Substitutions in an antibody Fv against a STAS domain-containing protein

The target was a STAS domain-containing protein from Cystobacterineae: MNQVLEVRRGAASALAGAGRVETLMLEGELSEQDLLTLCDELSQRMHRGLRQVVLDLSEVGHLNYKGVKPLMARAEAFRRTGGDLKLSGLSPYLAAIFRAAGAHDAFEIYPHMNDARAAFGLARAPFV

The starting Fv, with its heavy chain (HC) and light chain (LC) each numbered sequentially, was: VH: QVQLQQSGPRLVRPSQTLSLTCAISGDSISNLNHAWSWIRQSPSRGLEWLGRTRYRSSWLNDYAVSVKSRITVNPDTSRNQFTLQLNSVTPEDTALYYCARARIPRFIIPRAYFDYWGQGTLVTVSS VL: QSALTQPASVSGSPGQSITISCTGTSSDGVLGDFVNWYQQHPDKAPKVLLYEVDERYSGVSSRFSGSKSGNTASLTISGLQAEDQADYHCSSFAGKRQIVFGGGTKLTVL

Backbone model:
């Protein structure tokens, strides 16, 4: 529902992992510490060449709002590499948590993980 | 140090329930970093994942589509073990059955690898 | 039929390198983002060699390496030794919560 259309700039050539999308499907109730641990894992994967990530939240019942800003910082880190961290499957409840944390427009958000994955595969013309 | 010890009958009649137990030593069945799976192997189908149980504030189960209507995997925290029940068996369920531990990130739906396996139990389904 | 296709057998001589392929069928989700490899000697349970495409499990020789391109993952064994004679299985994640295995490859060391 809260989809943001993002224009991707051209890359000179694909880096290791630049064409790959990794989808991490989350589950349960995520504490602040769980989200910090997730951010550390994402950083490790980024250092190994991962650039394009989908976090699917469709099985997440709750998350601690204090972990949202660290996650925003991680998405910005991916964008600095020319990639992105996209979200999928946010319930209305989770969307409210993200809004309360000031993050309602900080991510591209898709209804389903396949939509988010497809968005990485689409070459979008830069402001044609 | 981590060991998975299987037990259960090796001969089961068609239409009955196949029941196997996997006892865990050197780890806890409630370990948030692990999931507990059943996998079977036959010459015609090779390795076939059947299902798993894992703890995430409650016990969560996932089952293979092929057996979903007939399978139950039950944790038993007091005995540190988990069981397979496969209902309404036919000769096509004859296979070597393994239990296995999966390494998983503690909050990610497991796309894990199986690092410890039981010794295997050959179960024959016949009259 | 397995959703992951492996050759039924491969062979090589001691000291050679061999590659075993694992190819997803024409579905985007069959050969998922994560591929694992297992070695199985006769009458033994499988043992994990590689996870997440190319990460070696603790204690696994650097002679084992992995890669993935498109829908095909590969296990490469360099410097073949007699003890490498075994069955090799790939596995991946299909759909939301399904784990699938390839049909297996018998490696013969001549």

Every structure and outcome below reflects a computed view of the interface, not a laboratory measurement.

The first mutant carried HC P110K, replacing a CDR-H3 proline that grazed target Glu27. The substitution was predicted to weaken binding greatly, and the starting design remained the template. The mutant could not be placed reliably on the target, so no contacts explained the loss. Another positive charge may have been unwelcome in this arginine-rich loop.

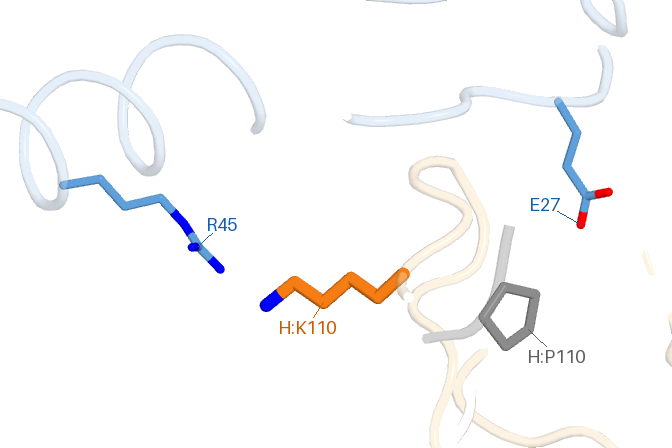
HC P110K with target Glu27 and Arg45, showing the old side chain in gray, the new one in orange and target residues in blue. Dashes in these pictures mark polar contacts in a single prediction; the text counts only contacts that most of the models share.

HC P105L was paired with LC E55I. The proline had brushed target Glu41, and the glutamate had formed a salt bridge with target Arg48. The main finding was that the pair strengthened the modelled interaction, and this mutant became the template. HC Leu105 packed against target Glu41 and LC Ile55 against target Arg48, while LC Arg97 traded its packing on target Glu59 for a salt bridge to target Glu27. Long charged side chains offer methylene groups for nonpolar contact, which may explain the gain, although neither substitution was tested alone.

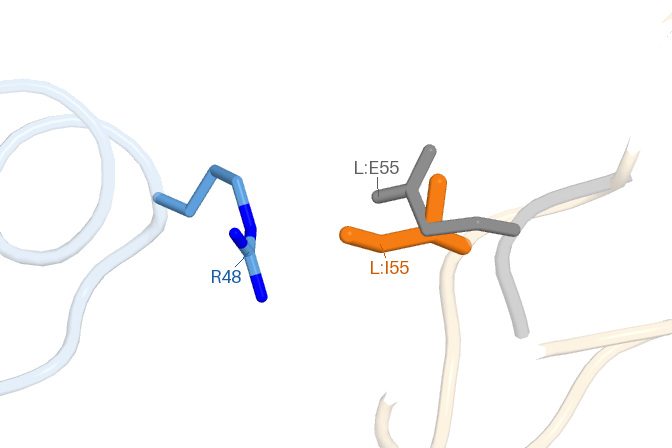
LC E55I with target Arg48.

The next mutant combined HC R54Q, at a CDR-H2 arginine salt-bridged to target Glu27, with LC D28N, at an aspartate without steady target contact. Predicted binding was diminished, and the template was kept. HC Gln54 scarcely reached target Glu27, and LC Asn28 made no lasting contact. The lost charge pair was a plausible cause, but the LC change may also have contributed.

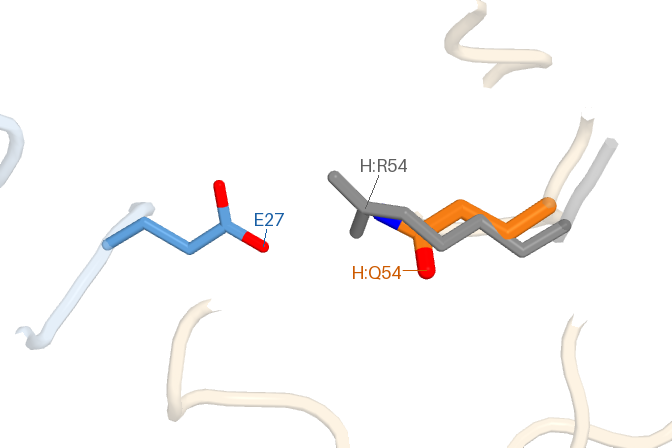
HC R54Q with target Glu27.

HC R54W replaced the same partner of target Glu27, this time alone. The model suggested an affinity far lower than before, and the substitution was dropped. The tryptophan only skimmed the glutamate. New packing of HC Ile108 on target Leu24 and HC Pro110 on target Met25 apparently could not repay the lost salt bridge.

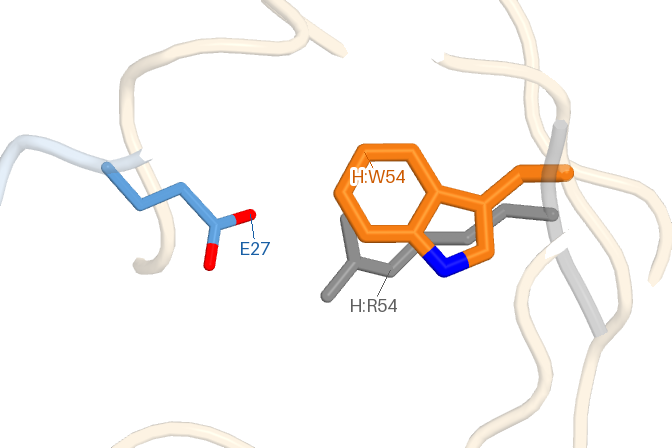
HC R54W with target Glu27.

LC D28V changed the CDR-L1 aspartate that had no steady target contact. Relative to the template, which was retained, it made the Fv a poorer predicted binder. The valine found no partner either, but the pose shifted. HC Ile108 gained packing on target Leu24 and Leu26, while LC Phe34 left target Leu24 and LC Val53 left target Arg20. The effect was therefore probably indirect.

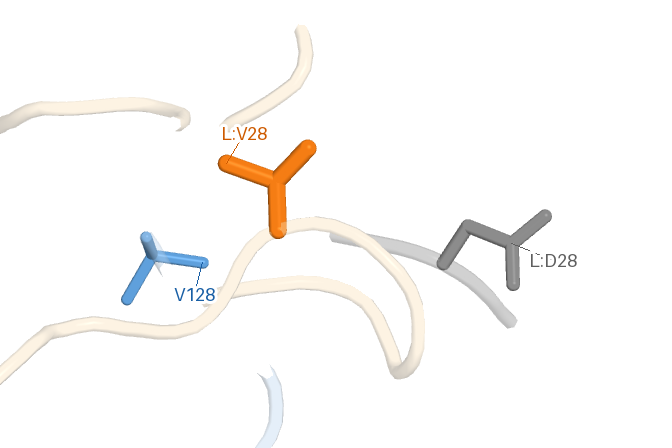
LC D28V with target Val128, the old binder being laid onto the new pose.

HC R106K was tried with LC G32L. The arginine had formed a salt bridge with target Asp34, whereas the glycine had no persistent contact. Together they greatly weakened predicted binding, and neither was kept. HC Lys106 preserved the bridge, and LC Leu32 did not engage the target. LC Phe34 and LC Phe93 gained packing on target Thr23 and Met25, respectively, but LC Asp33 lost a hydrogen bond to target Thr23. These changes did not reveal which substitution was responsible.

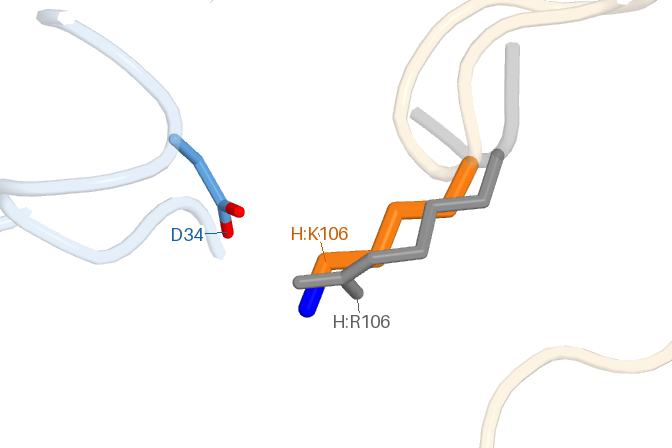
HC R106K with target Asp34.

LC G32L was then made alone, at the same noncontacting glycine. Its effect was to weaken the computed interaction, and the template stood. The leucine again had no steady partner, and a new backbone hydrogen bond between LC Glu52 and target Arg20 did not explain the decline. The loop may need glycine's conformational freedom. The larger loss in the double mutant suggested that HC R106K had carried its own cost.

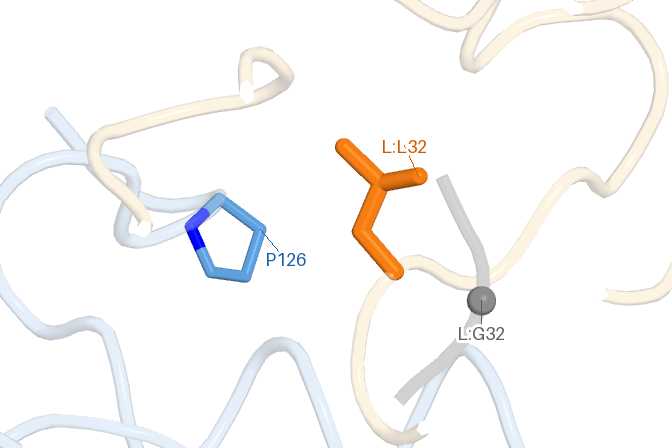
LC G32L with target Pro126.

Another mutant joined HC R106N to LC D33I. The arginine had paired with target Asp34, while the aspartate had packed on target Glu22, hydrogen-bonded to target Thr23 and formed a salt bridge with target Arg117. Predicted binding was sharply diminished, and the pair was discarded. No dependable pose emerged. Removing two charged anchors at once was a likely cause, though their shares could not be separated.

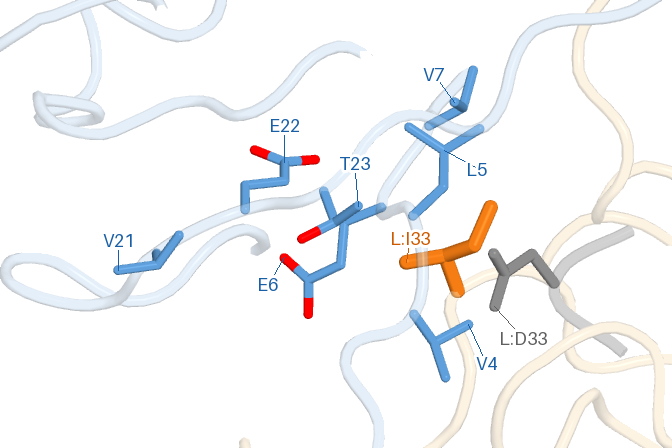
LC D33I with target residues including Val21, Glu22 and Thr23.

HC I108L altered an isoleucine in marginal contact with target Met25, Leu26 and Leu38. The model put affinity higher than before, and the mutant became the template. The leucine settled against target Leu26, although LC Val53 lost its packing on target Arg20. Moving the side-chain branch one carbon farther from the backbone probably improved the fit to this nonpolar patch.

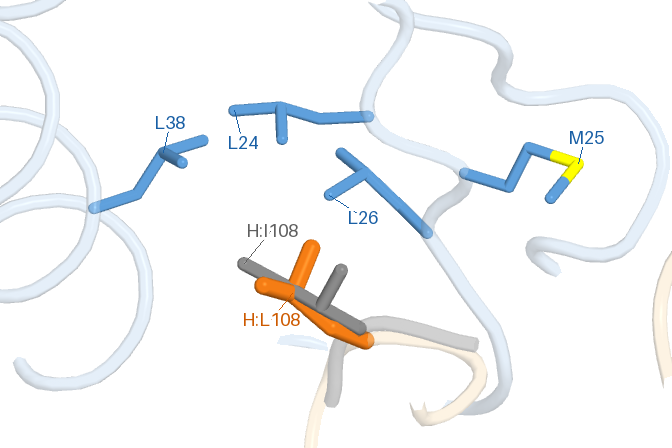
HC I108L with target Leu24, Met25, Leu26 and Leu38.

LC G95Y replaced a CDR-L3 glycine that lightly touched target Met25 and Val128. Compared with the template, the mutant was a much poorer predicted binder and was set aside. The tyrosine lay against target Met113, and the pose shifted. Some contacts were gained, but HC Arg111 approached the like-charged target Arg45, LC Asp54 lost a salt bridge to target Arg20, and LC Phe34 and LC Lys96 lost packing on target Leu24 and Met25, respectively. The ring was perhaps too bulky for the earlier arrangement.

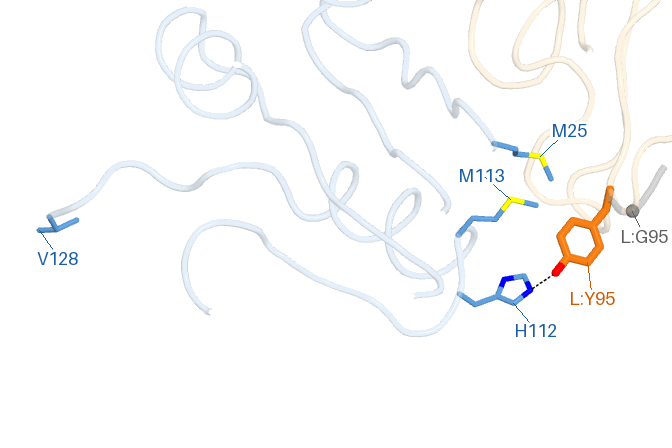
LC G95Y with target Met25, His112, Met113 and Val128.

LC R97K exchanged an arginine that bridged both Glu27 and Glu59 of the target. It weakened predicted binding and was not adopted. The lysine packed and paired with target Glu59 only, and HC Leu108, LC Asp54 and LC Ile55 each lost a contact. Arginine's broad guanidinium group probably spanned the two carboxylates more readily than lysine's compact ammonium group could.

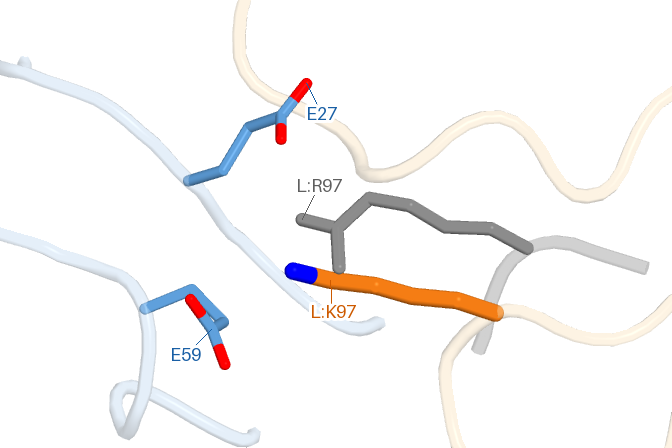
LC R97K with target Glu27 and Glu59.

HC P110Q returned to the proline that grazed target Glu27. The key result was a stronger modelled interaction, and this mutant became the template. The glutamine hydrogen-bonded to the backbone of target Thr23 and Met25 and packed against target Leu24 and Met25. As the pose shifted, HC Leu108 moved from target Leu26 to Leu24, HC Ile109 took up target Leu26, and HC Arg111 paired with target Glu41, while LC Asp33 lost a hydrogen bond to target Thr23. A neutral amide can both donate and accept hydrogen bonds, which may explain why glutamine suited this strand when lysine, in the starting design, had not.

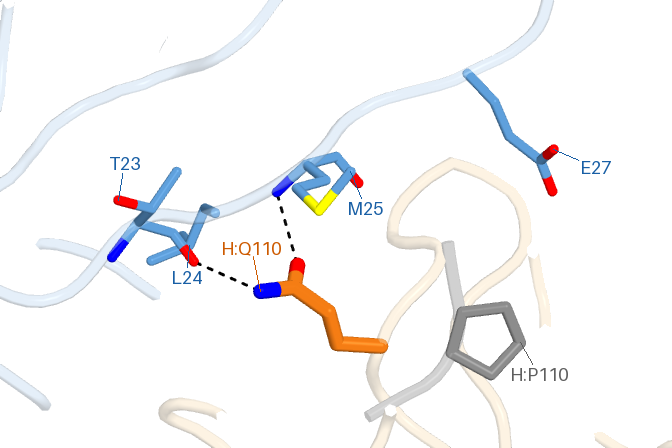
HC P110Q with target Thr23, Leu24, Met25 and Glu27.

HC F107Y was combined with LC D33N. The phenylalanine had shared a backbone hydrogen bond with target Glu27 and nestled among target Leu30, Asp34, Thr37 and Leu38. The aspartate had engaged target Glu22, Thr23 and Arg117. In this mutant computed binding was greatly diminished, and the template was unchanged. In a shifted pose, HC Tyr107 lost target Thr37 and Leu38, and LC Asn33 retained only target Glu22. A poorly accommodated hydroxyl, the missing charge, or both could have been responsible.

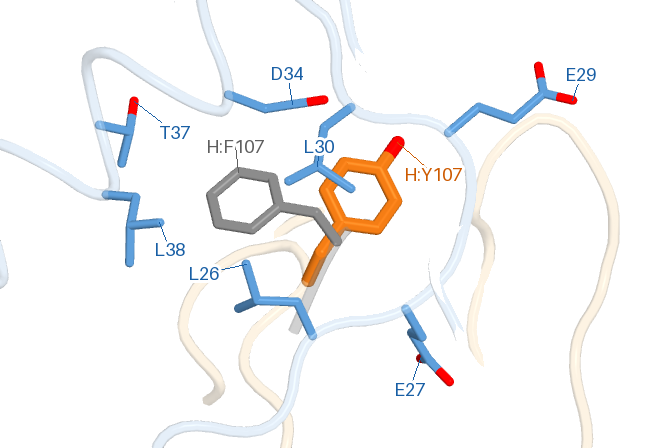
HC F107Y with target residues including Glu27, Leu30, Asp34, Thr37 and Leu38.

HC R106A and HC I109Y were made together. The arginine had bridged to target Asp34, and the isoleucine had made a backbone hydrogen bond with target Met25 while packing on target Met25, Leu26, Glu27 and Glu59. The model indicated far lower affinity, and neither was carried forward. HC Ala106 lost the salt bridge, although HC Arg56 now paired with target Asp34. HC Tyr109 kept the packing but lost the backbone bond. Either loss may have mattered.

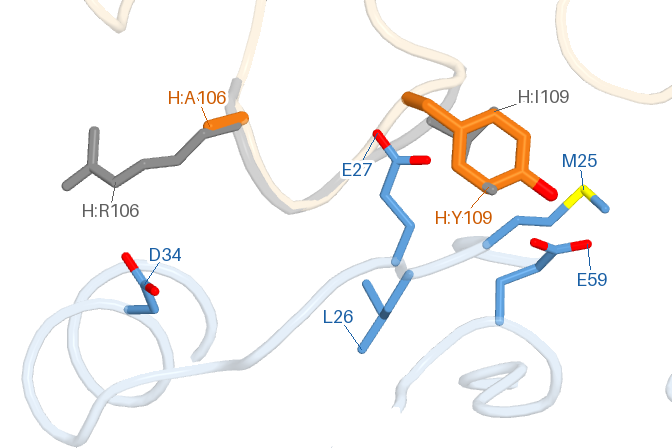
HC I109Y and HC R106A with target Met25, Leu26, Glu27, Asp34 and Glu59.

HC L108I restored the original residue where leucine had packed on target Leu24. Relative to the template, it made a much poorer predicted binder, so leucine stayed. The isoleucine made only glancing contacts with target Leu24, Met25, Leu26 and Leu38, and LC Phe34 lost its packing on target Glu22. Since the two residues are isomers, shape again seemed decisive.

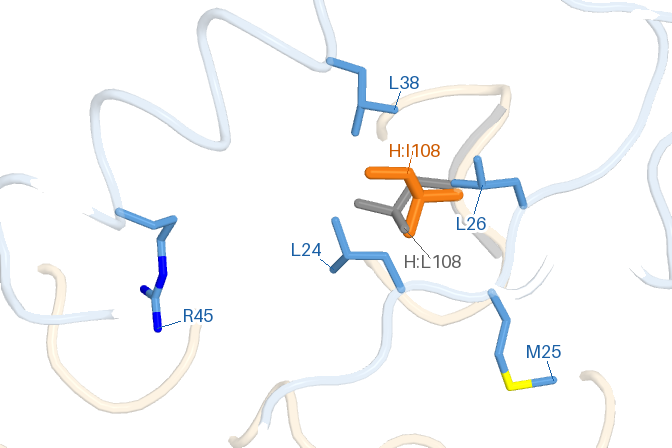
HC L108I with target Leu24, Met25, Leu26, Leu38 and Arg45.

The best design carried HC P105L, HC I108L, HC P110Q and LC E55I. Its interface was modelled with confidence, and it was predicted to bind far better than the starting Fv.

Its sequence was: VH: QVQLQQSGPRLVRPSQTLSLTCAISGDSISNLNHAWSWIRQSPSRGLEWLGRTRYRSSWLNDYAVSVKSRITVNPDTSRNQFTLQLNSVTPEDTALYYCARARILRFLIQRAYFDYWGQGTLVTVSS VL: QSALTQPASVSGSPGQSITISCTGTSSDGVLGDFVNWYQQHPDKAPKVLLYEVDIRYSGVSSRFSGSKSGNTASLTISGLQAEDQADYHCSSFAGKRQIVFGGGTKLTVL

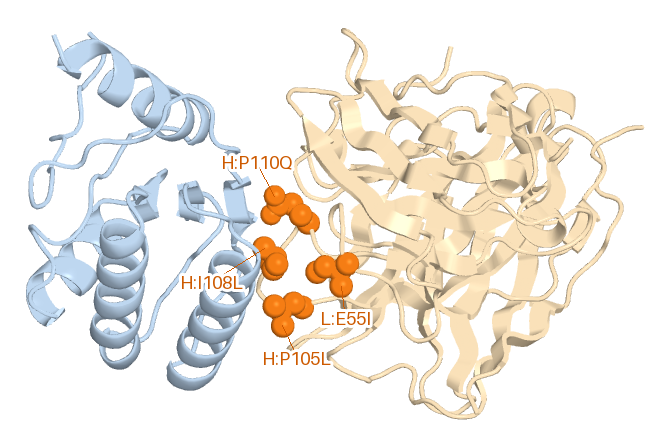
The whole final complex, with the target in pale blue, the binder in pale orange and side chains that differ from the start as orange spheres.

The predictions favored a CDR-H3 fitted closely along target Thr23 to Glu27. HC Phe107 and HC Ile109 supplied backbone hydrogen bonds and nonpolar packing, leucine was preferred to isoleucine at HC 108, and a neutral amide at HC 110 reached the target's backbone. Around this core they favored complementary charges, with HC Arg54 facing target Glu27, HC Arg106 facing target Asp34, LC Arg97 spanning target Glu27 and Glu59, and LC Asp33 facing target Arg117. Aliphatic side chains at HC 105 and LC 55 were favored as a pair, and the evidence for HC 106, HC 107, HC 109 and LC 33 likewise came only from double mutants. The predictions argued against removing those charged anchors, exchanging their arginines for lysine, placing lysine at HC 110, replacing LC Asp28, or putting bulky residues in place of LC Gly32 and LC Gly95.